# A helical minibinder on the copper chaperone PCu(A)C

Our starting design is a 67-residue minibinder with four helices, and its target is the copper chaperone PCu(A)C from Alteromonas confluentis. The first helix rests against a target loop, the second lies across neighboring strands, and the other two stay out of the interface. All structures and binding effects here come from computation, not from measurement.

Target sequence: MAGFFVFLLSLPVSANNSIHFTDTWARATFPMAETGAVYTTLMNHSQQPLTLVSVSVPEAVAASAEIHSITMSEGMMKMRELENGIELKPHGHAMLQPGGQHIMLVGLKEGLEPGTSFTLTLHFNDGSQQLLEVPVQDDSGDNDAMGKHHH

Starting binder: MDEEKVKRVFKKFRSMKENGIENVTEFDLLALSYMYGISVEKLIKGLKIILENEEEALEFLKKVFSQ

This is the structural model for those sequences.
Amino acid sequence: MAGFFVFLLSLPVSANNSIHFTDTWARATFPMAETGAVYTTLMNHSQQPLTLVSVSVPEAVAASAEIHSITMSEGMMKMRELENGIELKPHGHAMLQPGGQHIMLVGLKEGLEPGTSFTLTLHFNDGSQQLLEVPVQDDSGDNDAMGKHHH
Amino acid sequence: MDEEKVKRVFKKFRSMKENGIENVTEFDLLALSYMYGISVEKLIKGLKIILENEEEALEFLKKVFSQ
Repeated sequence: MAGFFVFLLSLPVSANNSIHFTDTWARATFPMAETGAVYTTLMNHSQQPLTLVSVSVPEAVAASAEIHSITMSEGMMKMRELENGIELKPHGHAMLQPGGQHIMLVGLKEGLEPGTSFTLTLHFNDGSQQLLEVPVQDDSGDNDAMGKHHH
Repeated sequence: MDEEKVKRVFKKFRSMKENGIENVTEFDLLALSYMYGISVEKLIKGLKIILENEEEALEFLKKVFSQ
């Protein structure tokens, strides 16, 4: 009997190697916080536009993750969901940082403690995805705040 | 529904107070404002009240969510 070894169409789907990340962190929270923020810089090294459309978080960490922005409206800062995600132009970048765009964790299982970490899965409009390792840090996660730039 | 929101926000206020009110960030306030539909100004007012009187803070939140 000829065994049909169908070539496994389940070749590892290449992670999206066109997107690189720098300065990734989450702010430590107060103990009963139900929300958290994740910051990073996404860099699109491809010639194709990509849009970050959704984020998945382990259930052990939070109920969901959303893409949000803080903007100024009539002298008031307001947070809102970016329902269309974050577009990354060819060779462009997006800075997710305090006071701006961020990934919002909703329904935290526990407060985020410094020195812990978790993994997010970022989903792009081309159907690709990428894992993001997120360290939890006290304060801003800006190492300059700890030493060199106090001015 | 309103009672549940009052209870949840009150728990957050107590946790923020116990953690040290000086550690409350702008993100914390904006996130609560987003999640519960309370202005940041009313959140700040409620947090100031809870520092002195938890029962008054609870009554303040009941009033906020009754409107």

On helix 1, binder residues K12, S15, M16 and N19 gather around the target's F30. On helix 2, the binder's F27, L30 and Y34 surround the target's M79, with binder M35 covering an adjacent patch. We compare each mutant with the parent sequence, meaning the best design up to that point.

## The two contact helices

We begin on helix 2 with A31->L, at an alanine that sits against the target's T35. The mutant is predicted to bind more weakly. The binder settles into a different pose, with the leucine meeting target M77 instead. Probably the larger side chain cannot fit where the methyl group did.

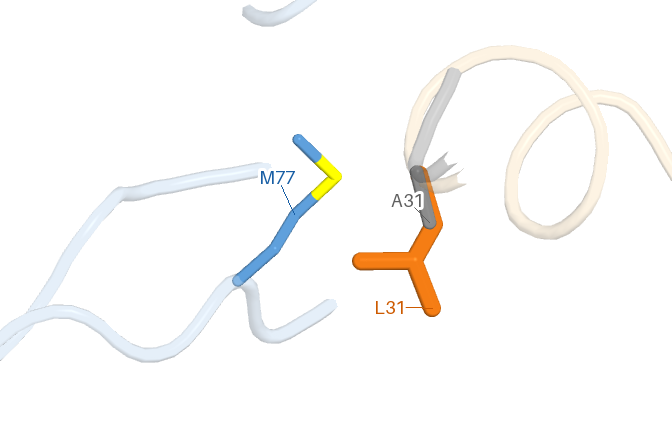
A31->L beside target M77, with the old binder laid onto the new pose; in close-ups the old side chain is gray, the new one orange and target residues blue. Dashes in these pictures mark polar contacts in a single prediction; the description keeps to bonds found in a majority of the models.

On helix 1, R8->K exchanges one positive residue for another at a position with no regular hold on the target. This is expected to reduce affinity. The lysine makes no lasting contact either, but binder F27 loses target T35 and binder D28 loses target F30, so the effect appears indirect.

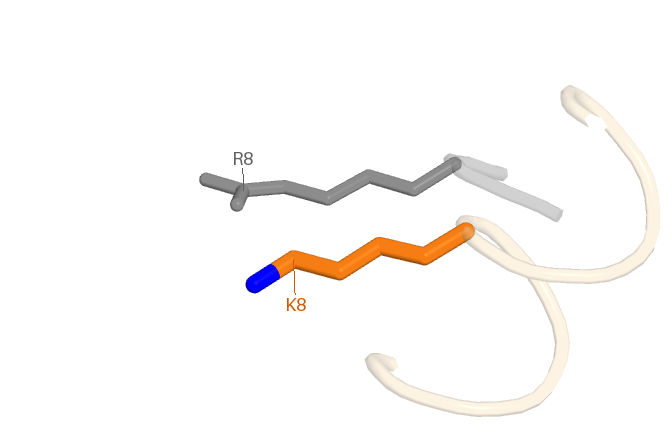
R8->K, with no target residue near enough to draw.

Y34->S removes a binder ring that lies against the target's H68 and M79. The result is a much poorer predicted binder, for which no reliable pose emerges. Serine keeps a hydroxyl but is presumably far too short to cover that surface.

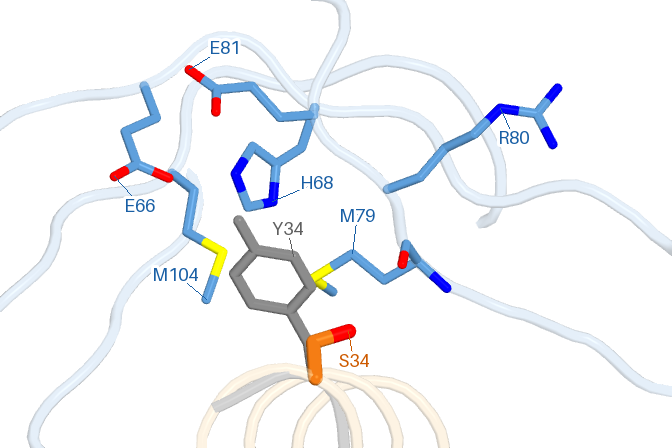
Y34->S laid onto the earlier pose, with target E66, H68, M79 and M104 among the residues drawn.

## Around the interface

L43->I alters a residue in binder helix 3 that lies away from the target. The replacement is predicted to strengthen binding, and this mutant becomes the parent sequence. Isoleucine stays out of the interface too, so contacts do not explain the gain. A subtle adjustment of the helical bundle is one possibility.

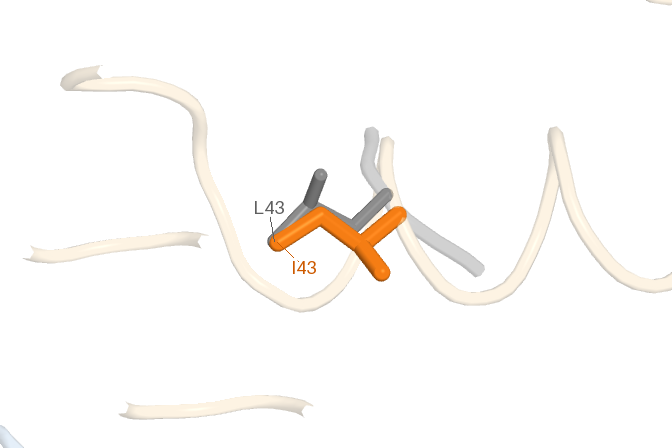
L43->I, with no target residue within drawing distance.

With I43 in place, we see R8->K again, the binder's arginine still lacking a stable partner on the target. This time the mutant scores level with the parent sequence, and we keep arginine. Lysine again finds no partner, and its earlier penalty evidently does not hold in every background.

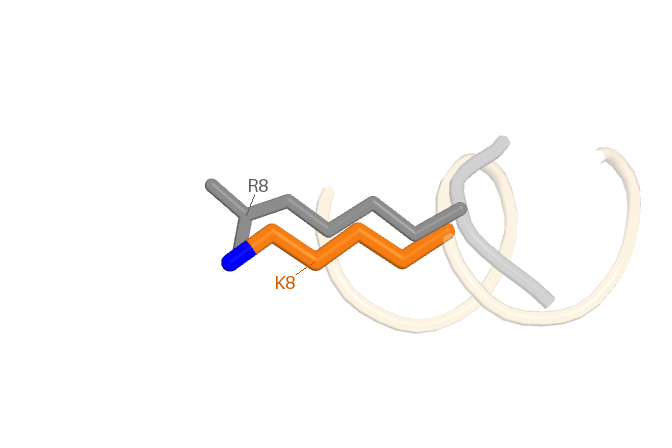
R8->K in the I43 background, with no target residue close by.

N23->R falls in the loop joining the binder's first two helices, where asparagine has no persistent target contact. Predicted binding weakens sharply. Arginine gains no such contact, while binder K12 and D28 both lose target F30. Asparagine adopts turn conformations readily, so it may help this loop position the two helices.

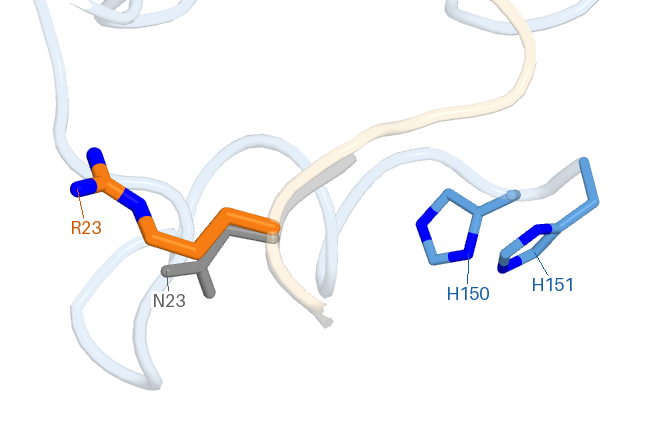
N23->R, shown with target H150 and H151.

## The strand surface and its neighboring loop

The binder's F27 reaches the target's T35, G36, A37, M79 and H102. With F27->H, the mutant scores below the parent sequence. Histidine retains target A37, M79 and H102, and even hydrogen-bonds to H102, but gives up T35 and G36. That bond apparently cannot compensate for a smaller, more polar ring.

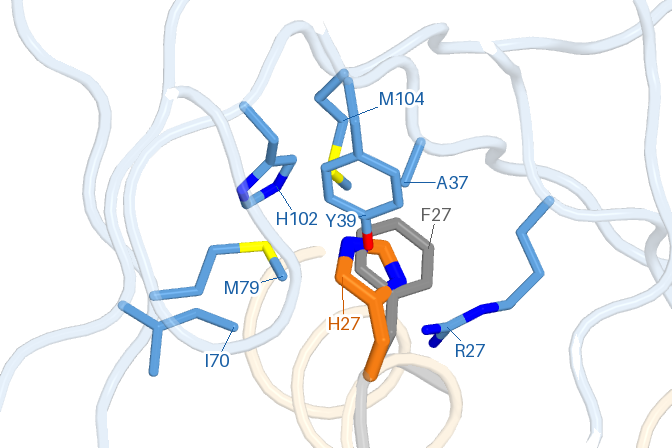
F27->H among target residues including A37, M79 and H102.

M35->R puts a charge where the binder's methionine touches target E34, T35 and V106. We expect a large reduction in affinity from this mutant, and its placement on the target becomes uncertain. Although a glutamate is nearby, burying arginine's charged tip against threonine and valine is likely to be costly.

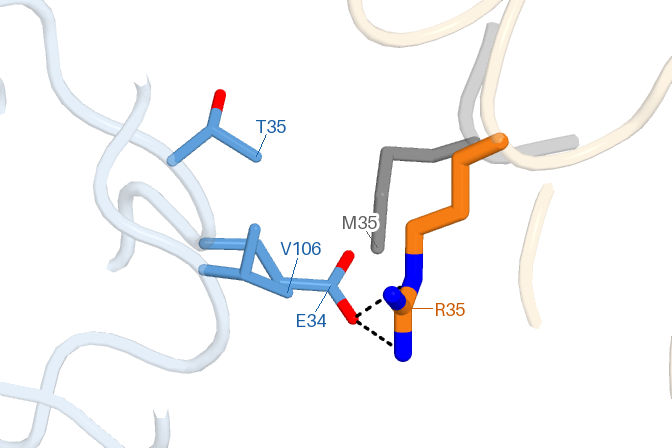
M35->R with target E34, T35 and V106.

F27->M offers a flexible chain in place of the binder ring that spans target T35 to A37, M79 and H102. It is predicted to bind far more weakly. Methionine misses target T35 and G36; elsewhere, binder K12 picks up target M32 and binder M35 loses target E34. Hydrophobicity alone seems insufficient at this site.

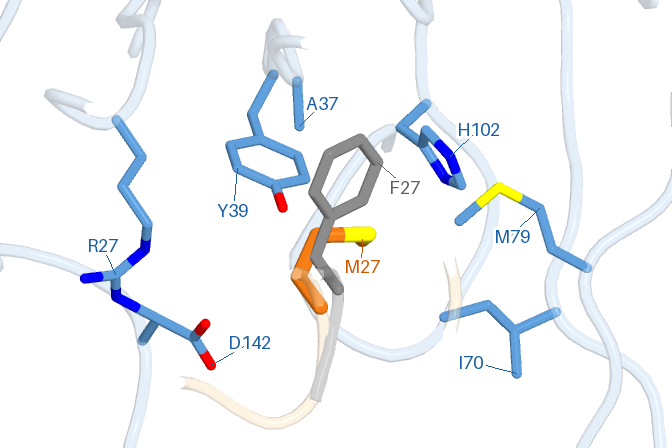
F27->M, with target A37, I70, M79 and H102 among its neighbors.

Over on helix 1, M16->K replaces a methionine that leans on the target's F30. The mutant scores far below the parent sequence and cannot be placed with confidence. Lysine is similar in length, but its charge probably spoils the nonpolar surface around that ring.

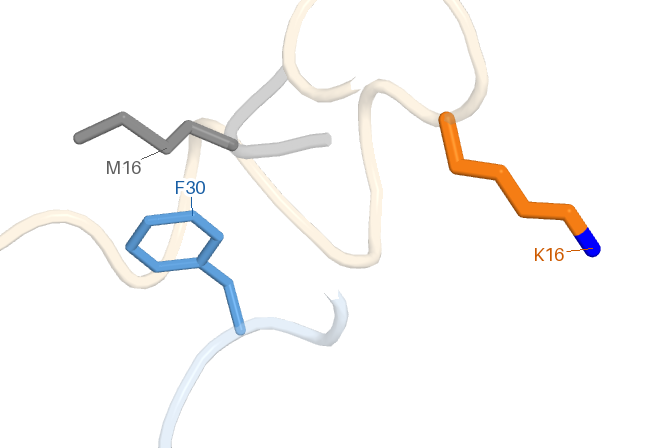
M16->K laid onto the earlier pose, next to target F30.

F27->L sets a branched side chain in place of the binder's phenylalanine, with its contacts to target T35, G36, A37, M79 and H102. This is predicted to weaken binding greatly, leaving no dependable pose to inspect. Leucine presumably lacks the reach and flat face of the ring.

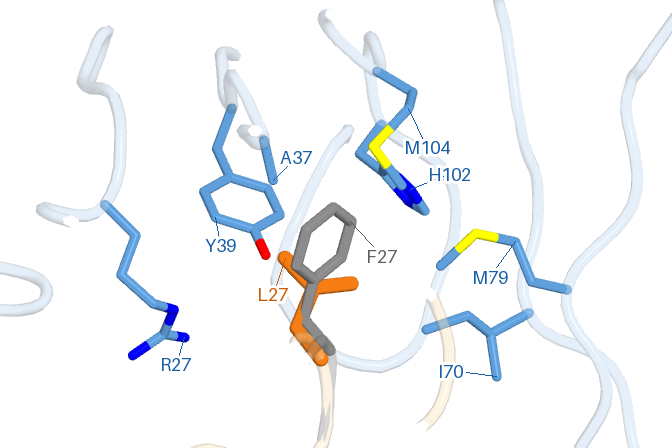
F27->L with surrounding target residues, including A37, M79 and H102.

The binder's K12 touches target F30 and forms a salt bridge with target E34. K12->L is expected to enhance affinity, and we carry it forward alongside I43 as the new parent sequence. Leucine lies against target F30, M32 and E34. Binder A31 also gains target M79, while binder M35 and Y36 cease to nestle against target E34. A nonpolar fit to this loop is plausibly worth more than an exposed salt bridge, which has to compete with water.

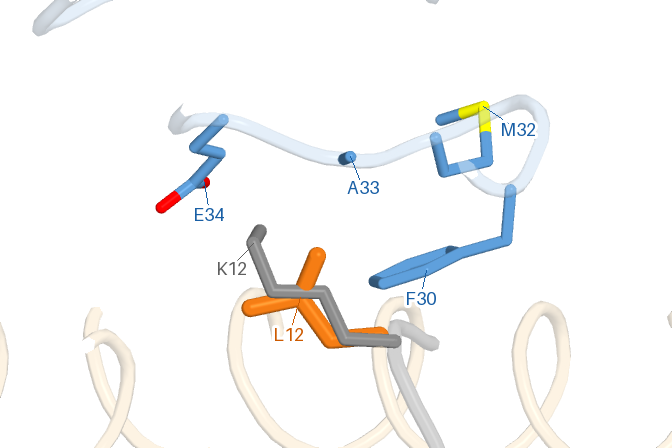
K12->L against target F30, M32, A33 and E34.

## Along the rim of the site

In this parent sequence, binder Y34 hydrogen-bonds to target E66 as well as covering target H68 and M79. Y34->G yields a far poorer predicted binder. Glycine keeps none of those contacts, the pose shifts, and binder M35 moves from target M104 and V106 toward E34. The tyrosine seems to steady this end of the helix, which glycine may also loosen.

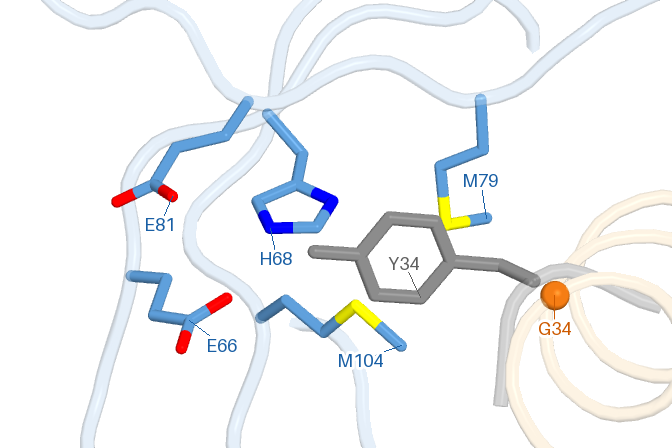
Y34->G with target E66, H68, M79, E81 and M104.

Y34->R substitutes a long, charged side chain for the same binder ring, with its bond to target E66 and its contacts with H68 and M79. Affinity is expected to fall. Arginine still reaches target H68 and M79, but the hydrogen bond is gone. Its bulk may explain why the penalty is milder than those seen with serine and glycine.

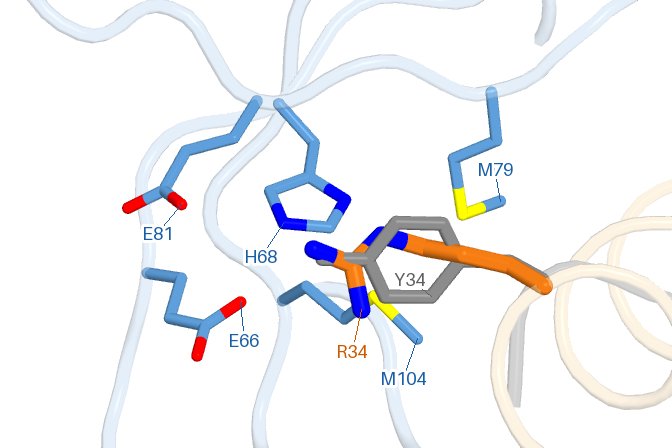
Y34->R near target E66, H68, M79 and E81.

The binder's R8 now just grazes target E34, and R8->Y puts a ring there. The mutant is predicted to bind more weakly. Tyrosine only brushes target M32 and E34. Binder K11 gains target M32, but binder L12 loses target F30 and E34, suggesting that the ring disturbs a more useful neighbor.

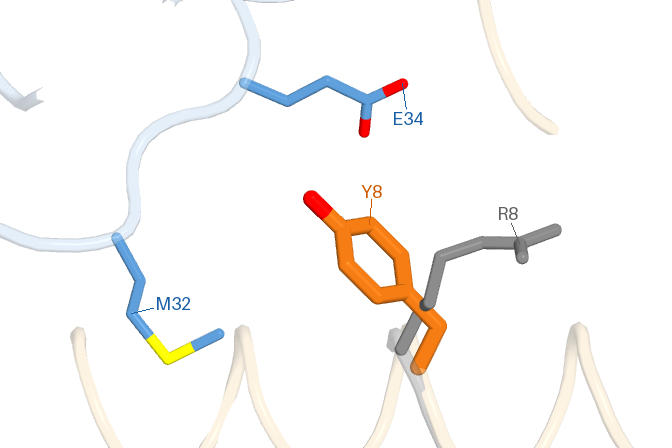
R8->Y beside target M32 and E34.

## Helix 2 and the bundle behind it

F27->L comes up again, now with L12 present and the binder's phenylalanine still touching target T35, G36, A37, M79 and H102. It scores below the parent sequence, though by less than in the earlier background. Leucine holds only target M79, which binder A31 no longer reaches. Once more, the broad ring appears to fill the site better.

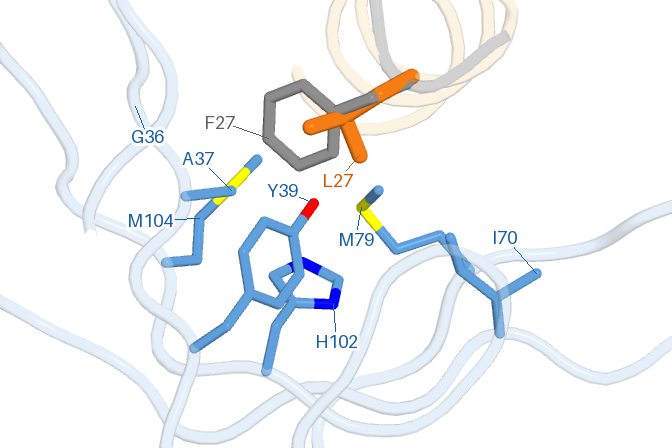
F27->L in the L12 background, with target G36, A37, M79 and H102 among the residues drawn.

F60->Y adds a hydroxyl in binder helix 4, at a residue that does not engage the target. Predicted binding is essentially unchanged, so phenylalanine stays. The tyrosine also remains clear of the target, and the bundle seems to tolerate it.

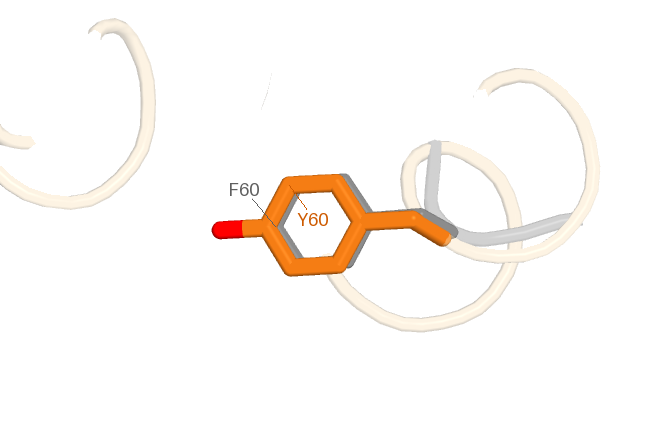
F60->Y, with no target residue in range.

L30->A trims a binder leucine that touches target I70, M77 and M79. The mutant scores about the same as the parent sequence and is not adopted. Alanine still meets target I70 and M79, and binder L29 and V40 take over contact with target M77, although binder A31 loses target M79. The neighbors may be making up for the missing bulk.

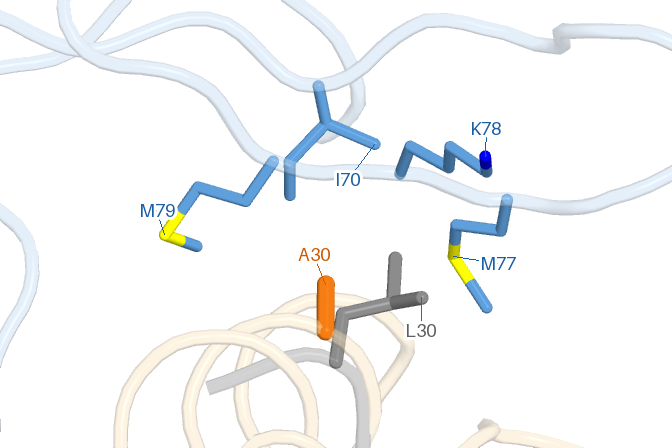
L30->A with target I70, M77, K78 and M79.

A31->G strips away the binder methyl group that sits against target T35 and M79. This replacement is predicted to weaken binding. Glycine only skims target T35, M79 and M104. Binder Y34 trades target M79 for M104, binder M35 loses M104, and a new salt bridge joins binder R8 to target E34. With leucine also disfavored, we can infer a snug space suited to alanine, which supports a helix better than glycine does.

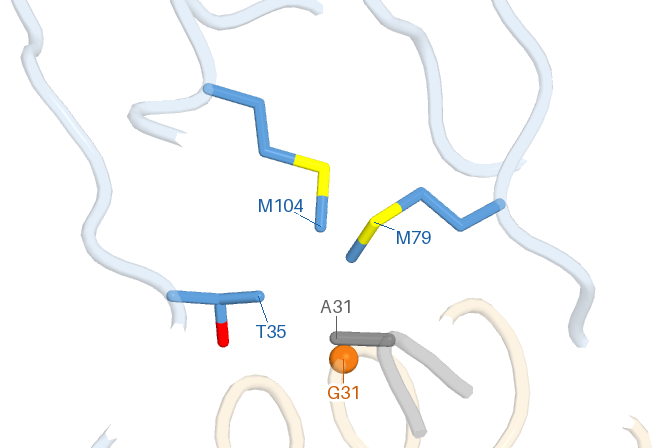
A31->G facing target T35, M79 and M104.

## What this target asks of a binder

The best design carries L43->I and K12->L. It is predicted to bind far more tightly than the starting design, with a confidently modelled interface.

Final binder: MDEEKVKRVFKLFRSMKENGIENVTEFDLLALSYMYGISVEKIIKGLKIILENEEEALEFLKKVFSQ

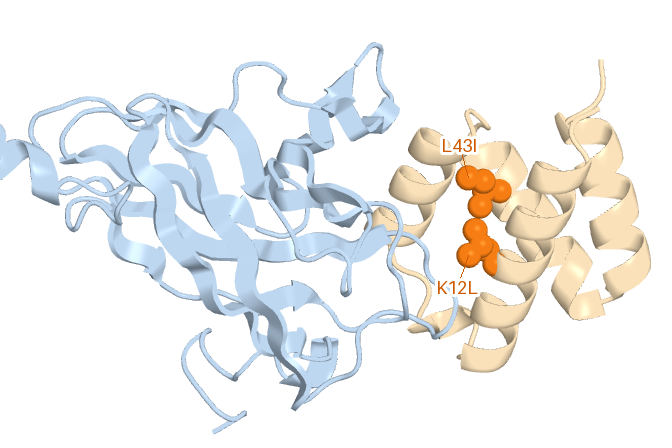
The whole final complex, with the target pale blue, the binder pale orange and the side chains that differ from the start as orange spheres.

At the target's F30 and M32 loop, the predictions favor nonpolar side chains: leucine at binder position 12 and methionine at 16, each preferred to lysine. Binder S15 hydrogen-bonds to the backbone of target M32, and binder Y36 to target E34, though neither position was varied.

On the strands, they favor two aromatic anchors flanking target M79. Binder F27 spreads across to target A37 and H102, while binder Y34 covers target H68 and bonds to E66. The binder also does best with a small alanine at 31 and an uncharged methionine at 35, whereas position 30 accepts leucine or alanine. Behind the interface, isoleucine at 43 and asparagine at 23 are preferred, for reasons direct contacts do not reveal.

The predictions argue against giving up either anchor ring, enlarging or removing the side chain at binder position 31, adding a ring at 8, or bringing positive charge onto the target's nonpolar patches, even where a glutamate lies close by.